Scientist: The target is a doublecortin domain-containing protein, with this sequence: MTCAPKKCGPGGPQIFKTGTEQPPACYFWNIGEKNCDAVKVLIKPSLFRKWDQLLTHLAKSCDGCGSGVRALYSPQGKQYKDLSELTNGLDVVVVPTGCMFEKKKLPVKLSSKLGLPSDY

The starting minibinder is: LMMIRMMIDMLDMMIQRIERRYQRGELSRAEAMMMVTILDMMLMMLRRMKRRLERRLNGEPEEEDHQ

This is the structural model for those sequences.
């Protein structure tokens, strides 16, 4: 089996000098749904100029978030408050209204992906 | 409008403090959930009020959503 990423190696080179830049793609996980799948969202500046626009989109895109999204957290418990903090490939925990961030109760597929301990 | 923004920031900070106390074992899960739920409802109402005031101050038509 060959090594898949071309960026693996000591001192990792800067690769993407092309004119085809892509917005960061983030993976959003609803903490209120134990068995949810990630929702992939491209963080396009033209679509998401304000933080609230992202939260509104997520409320419509994530199952079980119809009451609204209160906050976005890292899996480690850091709350995100600015679009600049969202980088390509990031896993983001979505906390809907009425839910609380609990590090040990992340969605099972997320905690399994990251190798984190879970109370599930 | 500035008052509403300050209240929203205060509620957000209060929720984070409750979550931290729960993580430290200072609150039971039931206590933390109750407190967060109350503050979250207040936060939702204030965010809705803020959006309505911003539209009125900017002269934009009011967006009606009955969902």
């Amino acid at each position: 089996m060959t090594c898949a990423p071309k960026k693996c190696g000591p001192g990792g080179p800067q690769i993407f000098k092309t004119g085809t830049e892509q917005p960061p793609a983030c993976y959003f996980w609803n903490i209120g749904e134990k068995n949810c799948d990630a929702v992939k969202v491209l963080i396009k500046p033209s679509l998401f100029r304000k933080w609230d626009q992202l939260l509104t989109h997520l409320a419509k895109s994530c199952d079980g978030c119809g009451s609204g999204v209160r906050a976005l957290y890292s899996p480690q418990g850091k709350q995100y408050k600015d679009l600049s903090e969202l980088t390509n490939g990031l896993d983001v925990v979505v906390v809907p209204t009425g839910c609380m961030f609990e590090k040990k109760k992340l969605p099972v597929k997320l905690s399994s992906k990251l190798g984190l301990p879970s109370d599930y | 409008l500035m008052m509403i923004r300050m209240m929203i920031d205060m509620l957000d900070m209060m929720i984070q403090r409750i979550e931290r106390r729960y993580q430290r074992g200072e609150l039971s899960r039931a206590e933390a959930m109750m407190m967060v739920t109350i503050l979250d409802m207040m936060l939702m109402m204030l965010r809705r009020m803020k959006r309505r005031l911003e539209r009125r101050l900017n002269g934009e038509p009011e967006e009606e959503d009955h969902q």

Colleague: Every structure here, and every gain, loss or unchanged result, is computed rather than measured.

Scientist: What does R29K do in the binder's second helix?

Colleague: Predicted affinity decreases. Binder Arg29 lies against target Glu102 and forms a salt bridge with it, close to the like charge of target Lys105. Lysine keeps the charge, yet the mutant has no reliable pose, so arginine's broad guanidinium group may matter. The starting sequence remains the working design.

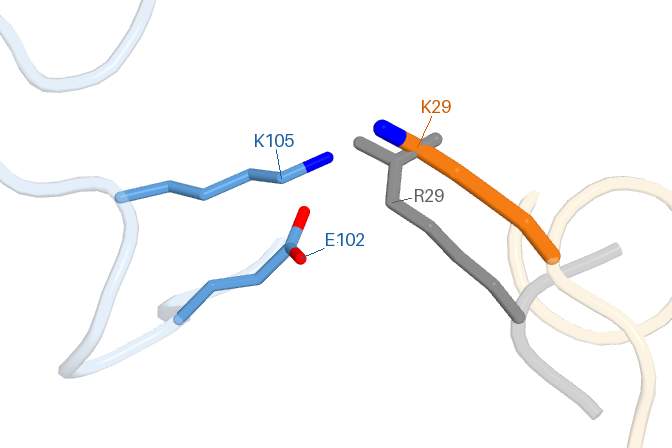
R29K beside target Glu102 and Lys105, with the old side chain gray, the new one orange and target residues blue. Each close-up shows one of several predicted models, with close polar atoms joined by dashes; the text counts only contacts that most of the models share.

Scientist: What about D12L, I15Y and D40E together?

Colleague: That mutant ranks lower. Binder Ile15 and Asp40 both rest against target Arg70, and Asp40 also pairs with its charge and hydrogen-bonds to the target's Gly98 backbone. Larger side chains might crowd this spot, but the new placement is uncertain.

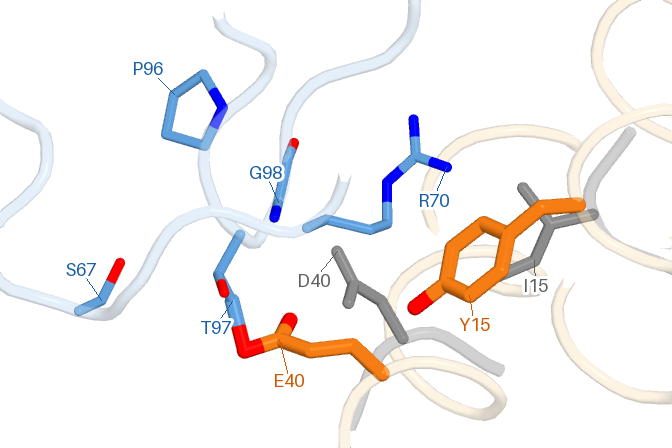
D40E and I15Y with target Ser67, Arg70, Pro96, Thr97 and Gly98.

Scientist: And D12S with I15A, both in the first helix?

Colleague: The pair ranks lower too. Binder Asp12 only grazes target Gln79 and Lys81, while alanine would offer target Arg70 less nonpolar surface than Ile15 does. Lost packing is plausible, though no dependable pose confirms it.

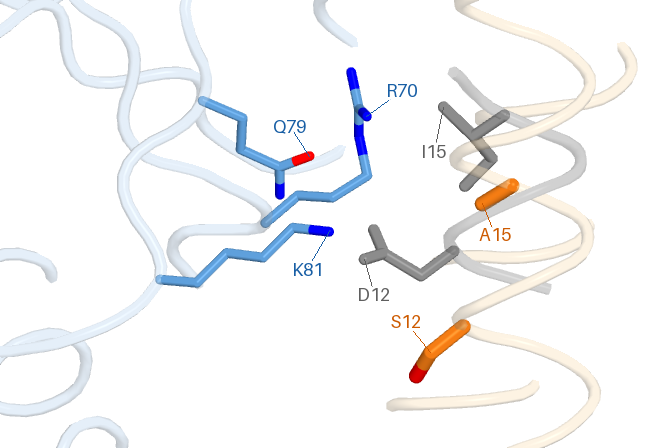
I15A and D12S with target Arg70, Gln79 and Lys81.

Scientist: How do M33H, V36G and K50Y fare?

Colleague: They decrease predicted affinity. Binder Met33 sits against target Met100, which binder Val36 lightly touches. Histidine is more polar and glycine tends to destabilize helices, but the pose is unresolved and no single edit can be blamed.

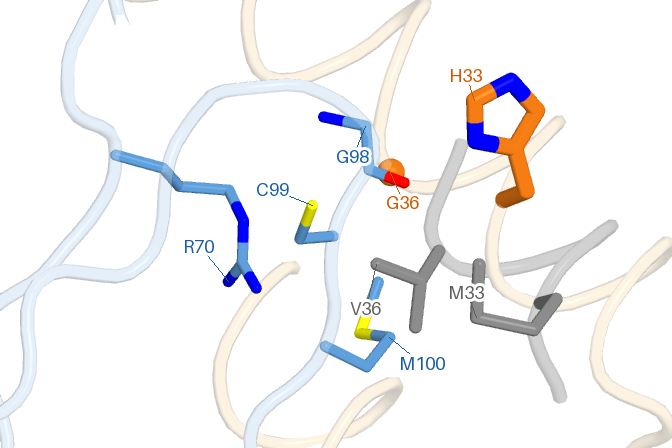
M33H and V36G with target Arg70, Gly98, Cys99 and Met100.

Scientist: Suppose S28N accompanies R29K?

Colleague: The mutant ranks lower and cannot be placed with confidence. Binder Ser28, in a loop, has no lasting target contact, and asparagine there apparently fails to compensate for replacing Arg29.

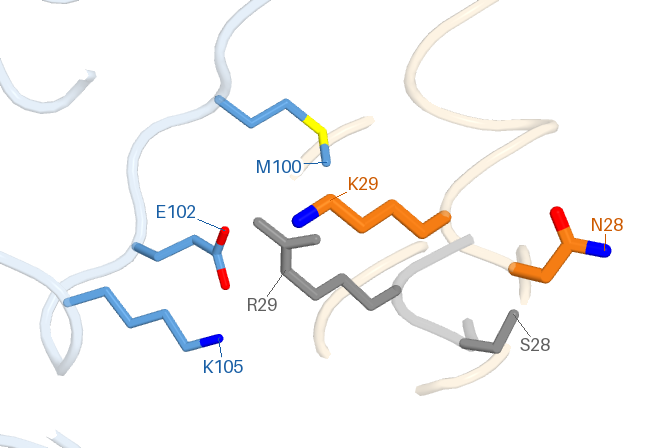
R29K and S28N with target Met100, Glu102 and Lys105.

Scientist: What happens with R47Y alone?

Colleague: Predicted affinity decreases. Arg47, on the binder's second helix, hydrogen-bonds to the backbone of target Arg70. A rigid tyrosine probably cannot reproduce that bond, although its position is unclear.

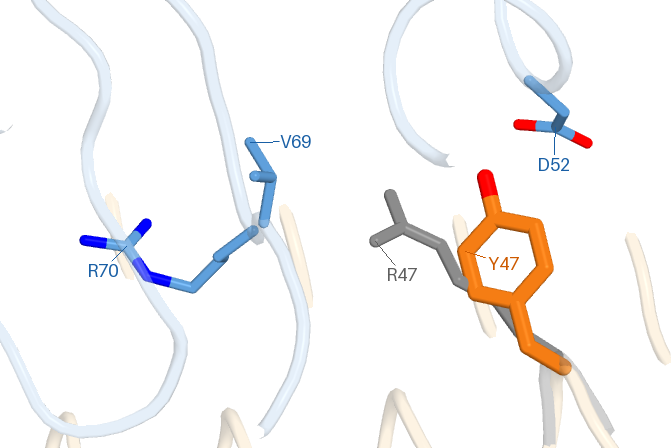
R47Y laid onto the earlier design's pose, with target Asp52, Val69 and Arg70.

Scientist: And D12Q, I15E and E19M?

Colleague: This combination ranks lower, with no trustworthy pose. Binder Glu19 forms a salt bridge with target Arg70 and hydrogen-bonds to target Tyr73 and the Phe101 backbone. Methionine cannot replace that polar network, which may explain the loss, though the other edits could contribute.

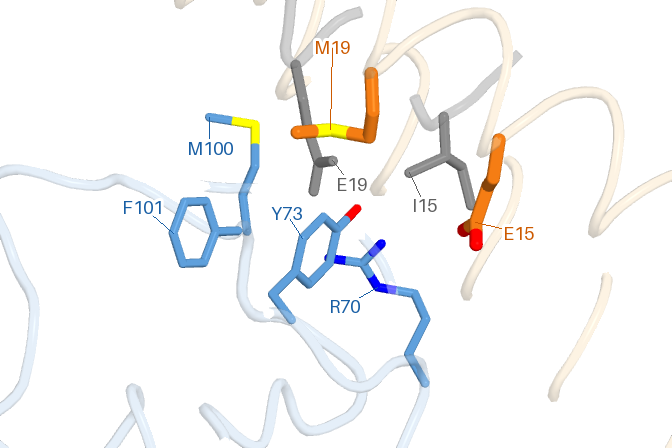
E19M and I15E with target Arg70, Tyr73, Met100 and Phe101.

Scientist: Where does R29Y with M33L rank?

Colleague: Lower than the working design. Tyrosine removes the charge that pairs with target Glu102, and branched leucine may fit target Met100 less well than flexible methionine. The mutant's own contacts are uncertain.

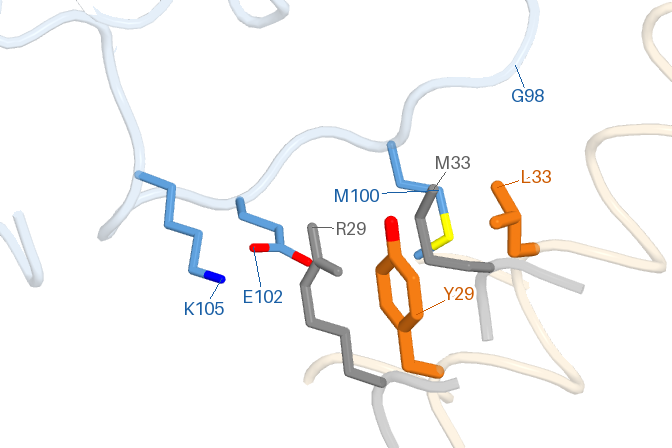
R29Y and M33L with target Gly98, Met100, Glu102 and Lys105.

Scientist: What about E62P, in the third helix?

Colleague: Predicted affinity is essentially unchanged. Neither glutamate nor proline makes steady target contact there, which may be why even a helix breaker is tolerated. The edit is not kept.

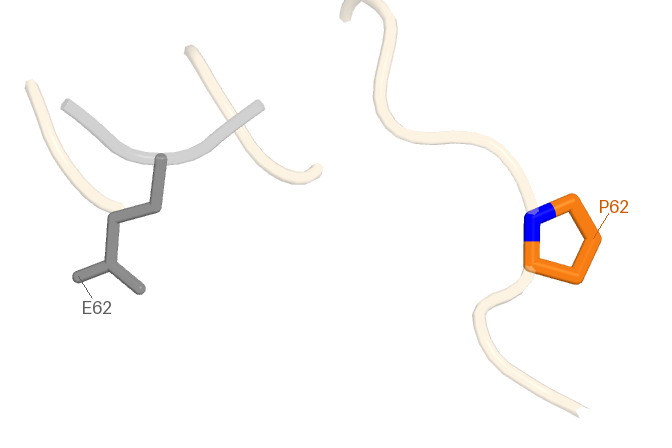
E62P with the old binder laid onto the new pose and no target residue near enough to draw.

Scientist: How about I15M, M33I and K50T?

Colleague: Together they rank lower. Binder positions 15 and 33 stay hydrophobic, so their fit against target Arg70 and Met100 may depend on shape. Threonine also removes a positive charge near target Asp52. Without a settled pose, the cause remains open.

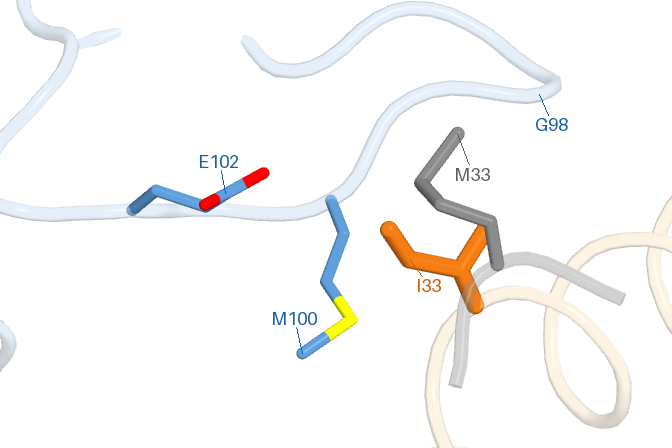
M33I with target Gly98, Met100 and Glu102.

Scientist: What follows from R29H and D40L?

Colleague: A decrease in predicted affinity. The original residues form salt bridges with target Glu102 and Arg70, respectively. Mostly neutral histidine and nonpolar leucine are unlikely to sustain them, and no convincing pose emerges.

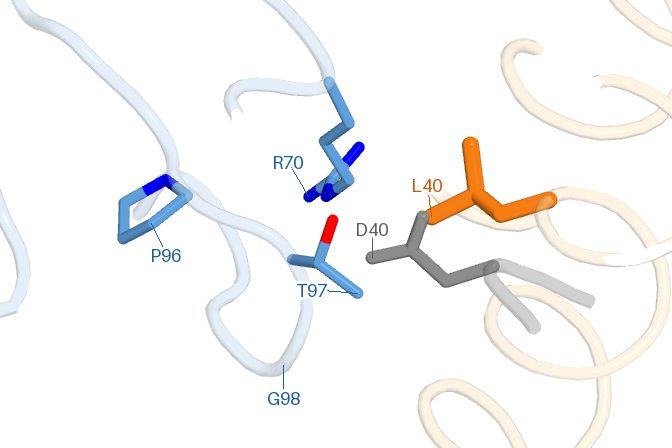
D40L with target Arg70, Pro96, Thr97 and Gly98.

Scientist: And R29E with V36F?

Colleague: That pair ranks lower, so the working design is still the starting sequence. Glutamate could repel target Glu102, and phenylalanine adds bulk where valine only brushes target Arg70, Cys99 and Met100. The modelled arrangement is too doubtful to confirm either effect.

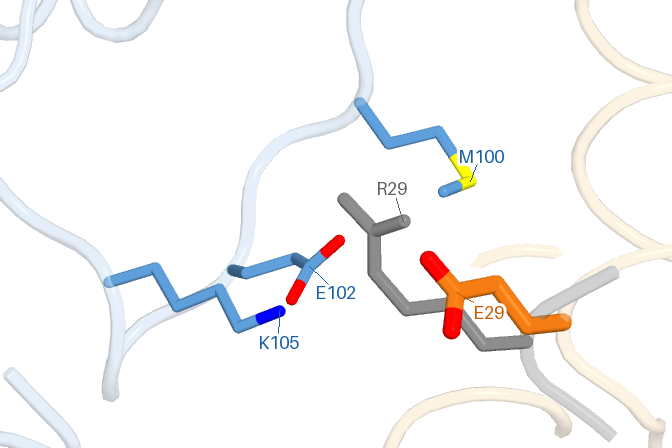
R29E with target Met100, Glu102 and Lys105.

Scientist: What do Y22N, R29K and K50R do?

Colleague: Predicted affinity increases greatly, and this becomes the working design. Binder Arg50 forms a salt bridge with target Asp52, which lysine scarcely reached. Binder Lys29 keeps the bridge to target Glu102 and meets Met100, while binder Asn22 only skims those two residues, losing tyrosine's packing and hydrogen bond.

Elsewhere, binder Gln16 now leans on target Tyr73, and binder Gln23 contacts target Glu102 and bonds to the Lys103 backbone. The new salt bridge is a plausible contributor, but K50R is not tested alone.

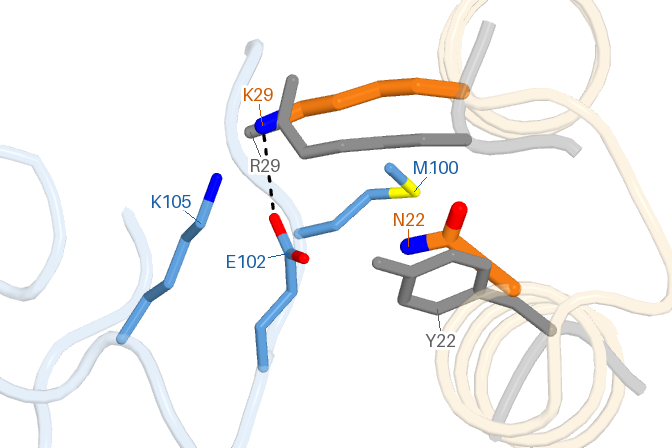
R29K and Y22N with target Met100, Glu102 and Lys105.

Scientist: What if K29R puts the arginine back?

Colleague: The mutant ranks higher and is carried forward. Both residues bridge to target Glu102, but arginine lies along that glutamate, whereas lysine lay against target Met100. Binder Gln16 loses its packing with target Tyr73. The gain agrees with the earlier R29K result, suggesting that shape matters here as well as charge.

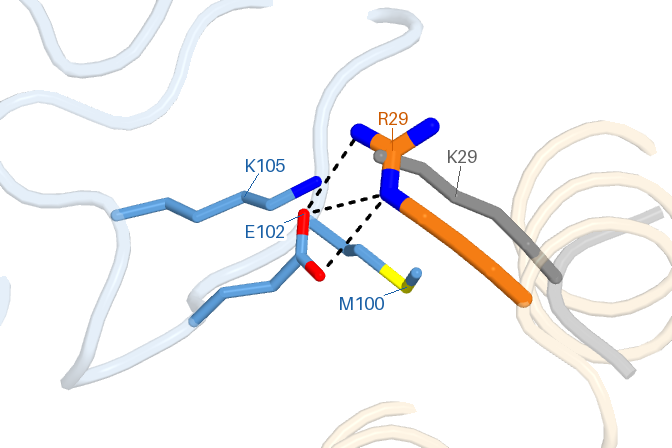
K29R with target Met100, Glu102 and Lys105.

Scientist: How do Q16A, R50Q and Q67M compare?

Colleague: They rank far lower. Binder Ala16 loses glutamine's hydrogen bond and packing with target Gln79, and binder Gln50 loses the bridge to target Asp52. Binder position 67 has no steady contact either way. A new bridge from binder Glu54 to the target's Lys50 apparently cannot offset the losses.

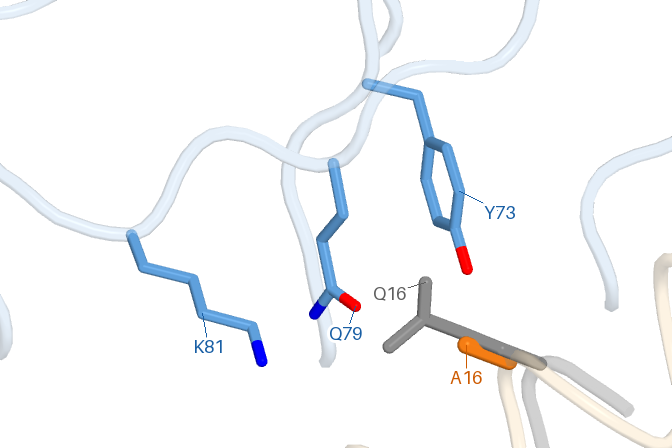
Q16A with target Tyr73, Gln79 and Lys81.

Scientist: And N22Y with Q23N?

Colleague: Predicted affinity increases, and both edits join the working design. Binder Asn22 by now contacts target Met100 and hydrogen-bonds to target Glu102. Tyrosine keeps both interactions and adds packing against that glutamate, which binder position 23 gives up. The shorter Asn23 bonds to the backbones of target Phe101 and Lys103, where glutamine bonded only to the latter, and also rests on Lys103. Either edit, or both, could explain the gain.

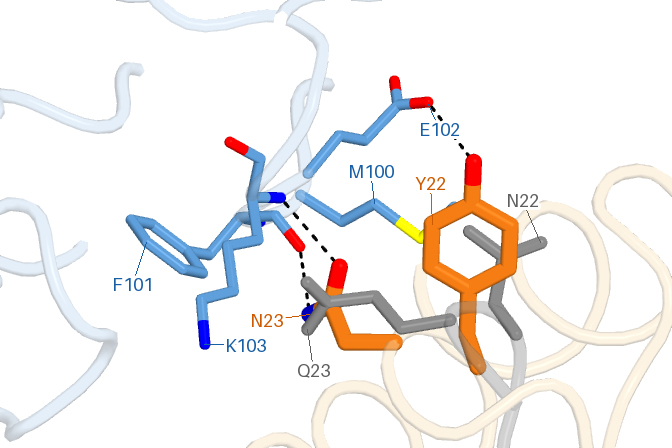
Q23N and N22Y with target Met100, Phe101, Glu102 and Lys103.

Scientist: What about D12N, Y22H and R29K?

Colleague: Predicted affinity decreases sharply. In the working design, binder Asp12 hydrogen-bonds to target Gln79 and bridges to target Lys81, and neutral asparagine does neither. Binder His22 and Lys29 keep their predecessors' contacts, but binder Asn23 loses its bond to target Phe101 and its packing against Lys103. These losses seem to outweigh new contacts from binder Gln16 and Glu54 to target Tyr73 and Lys50.

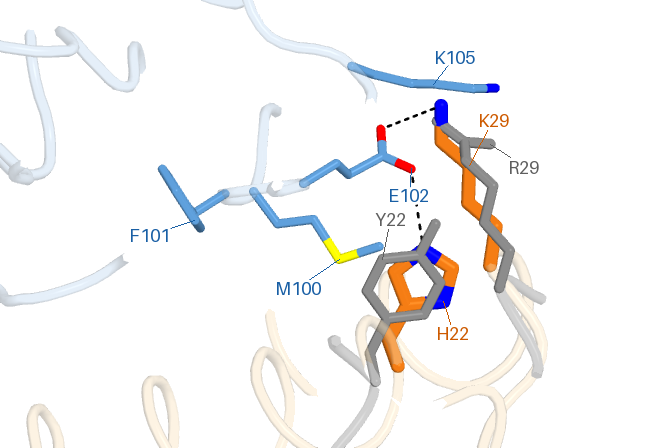
R29K and Y22H with target Met100, Phe101, Glu102 and Lys105.

Scientist: How does M33K with R47W turn out?

Colleague: It ranks much lower. Binder Lys33 trades packing against target Met100 for a bond to the target's Gly98 backbone. Binder Trp47 loses the backbone bond to target Arg70, and the bridge from binder Arg50 to target Asp52 disappears too.

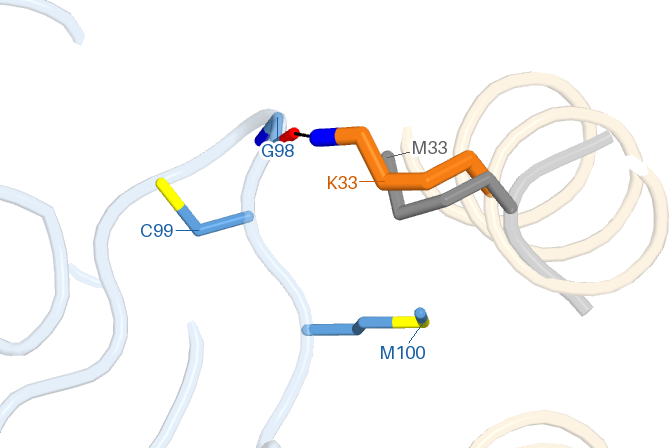
M33K with target Gly98, Cys99 and Met100.

Scientist: And R47W by itself?

Colleague: Predicted affinity again decreases greatly, so this edit alone is enough for a large loss. Tryptophan gives up the bond to target Arg70 and settles against target Asp52, perhaps displacing binder Arg50, whose salt bridge is lost. New packing between binder Met44 and target Thr97 does not make up for it.

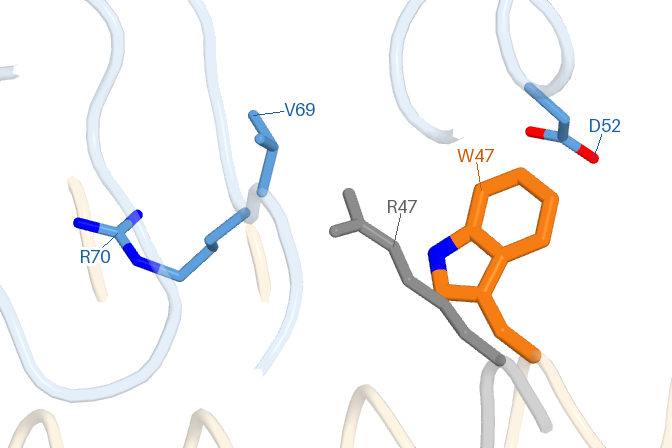
R47W with target Asp52, Val69 and Arg70.

Scientist: Which design ranks highest overall?

Colleague: The working design reached with N22Y and Q23N, which ranks far higher than the start and has a confidently predicted interface. Since positions 22 and 29 have reverted, its only net edits are Q23N and K50R: LMMIRMMIDMLDMMIQRIERRYNRGELSRAEAMMMVTILDMMLMMLRRMRRRLERRLNGEPEEEDHQ

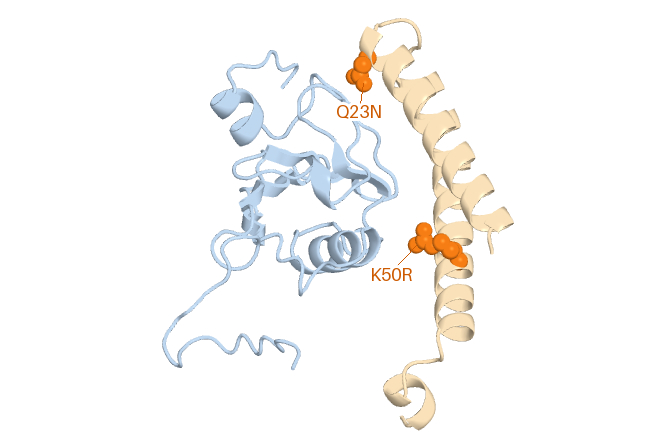
The whole final complex, with the target pale blue, the binder pale orange and side chains that differ from the start as orange spheres.

Scientist: So what does this target want from a binder?

Colleague: The predictions favor close packing surrounded by well-placed polar groups. Binder Ile15, Asp40 and Leu43 flank target Arg70, while binder Glu19 supplies its countercharge. Binder Tyr22, Ala32, Met33 and Val36 offer nonpolar surface to target Met100. On the binder's first helix, acidic Asp12 and the Gln16 amide engage target Lys81 and Gln79, and the short Asn23 amide meets the target backbone. Several of these roles rest on modelled contacts or combined edits.

Single edits give the clearest support to arginine at binder position 29, facing target Glu102, and at 47, reaching the target's Arg70 backbone. Arginine also appears favored at 50, where it joins binder Arg51 in pairing with target Asp52. The predictions argue against aromatic residues at 47, substitutes for Arg29, and combinations that remove these charge pairs or alter the packing at 15 and 33.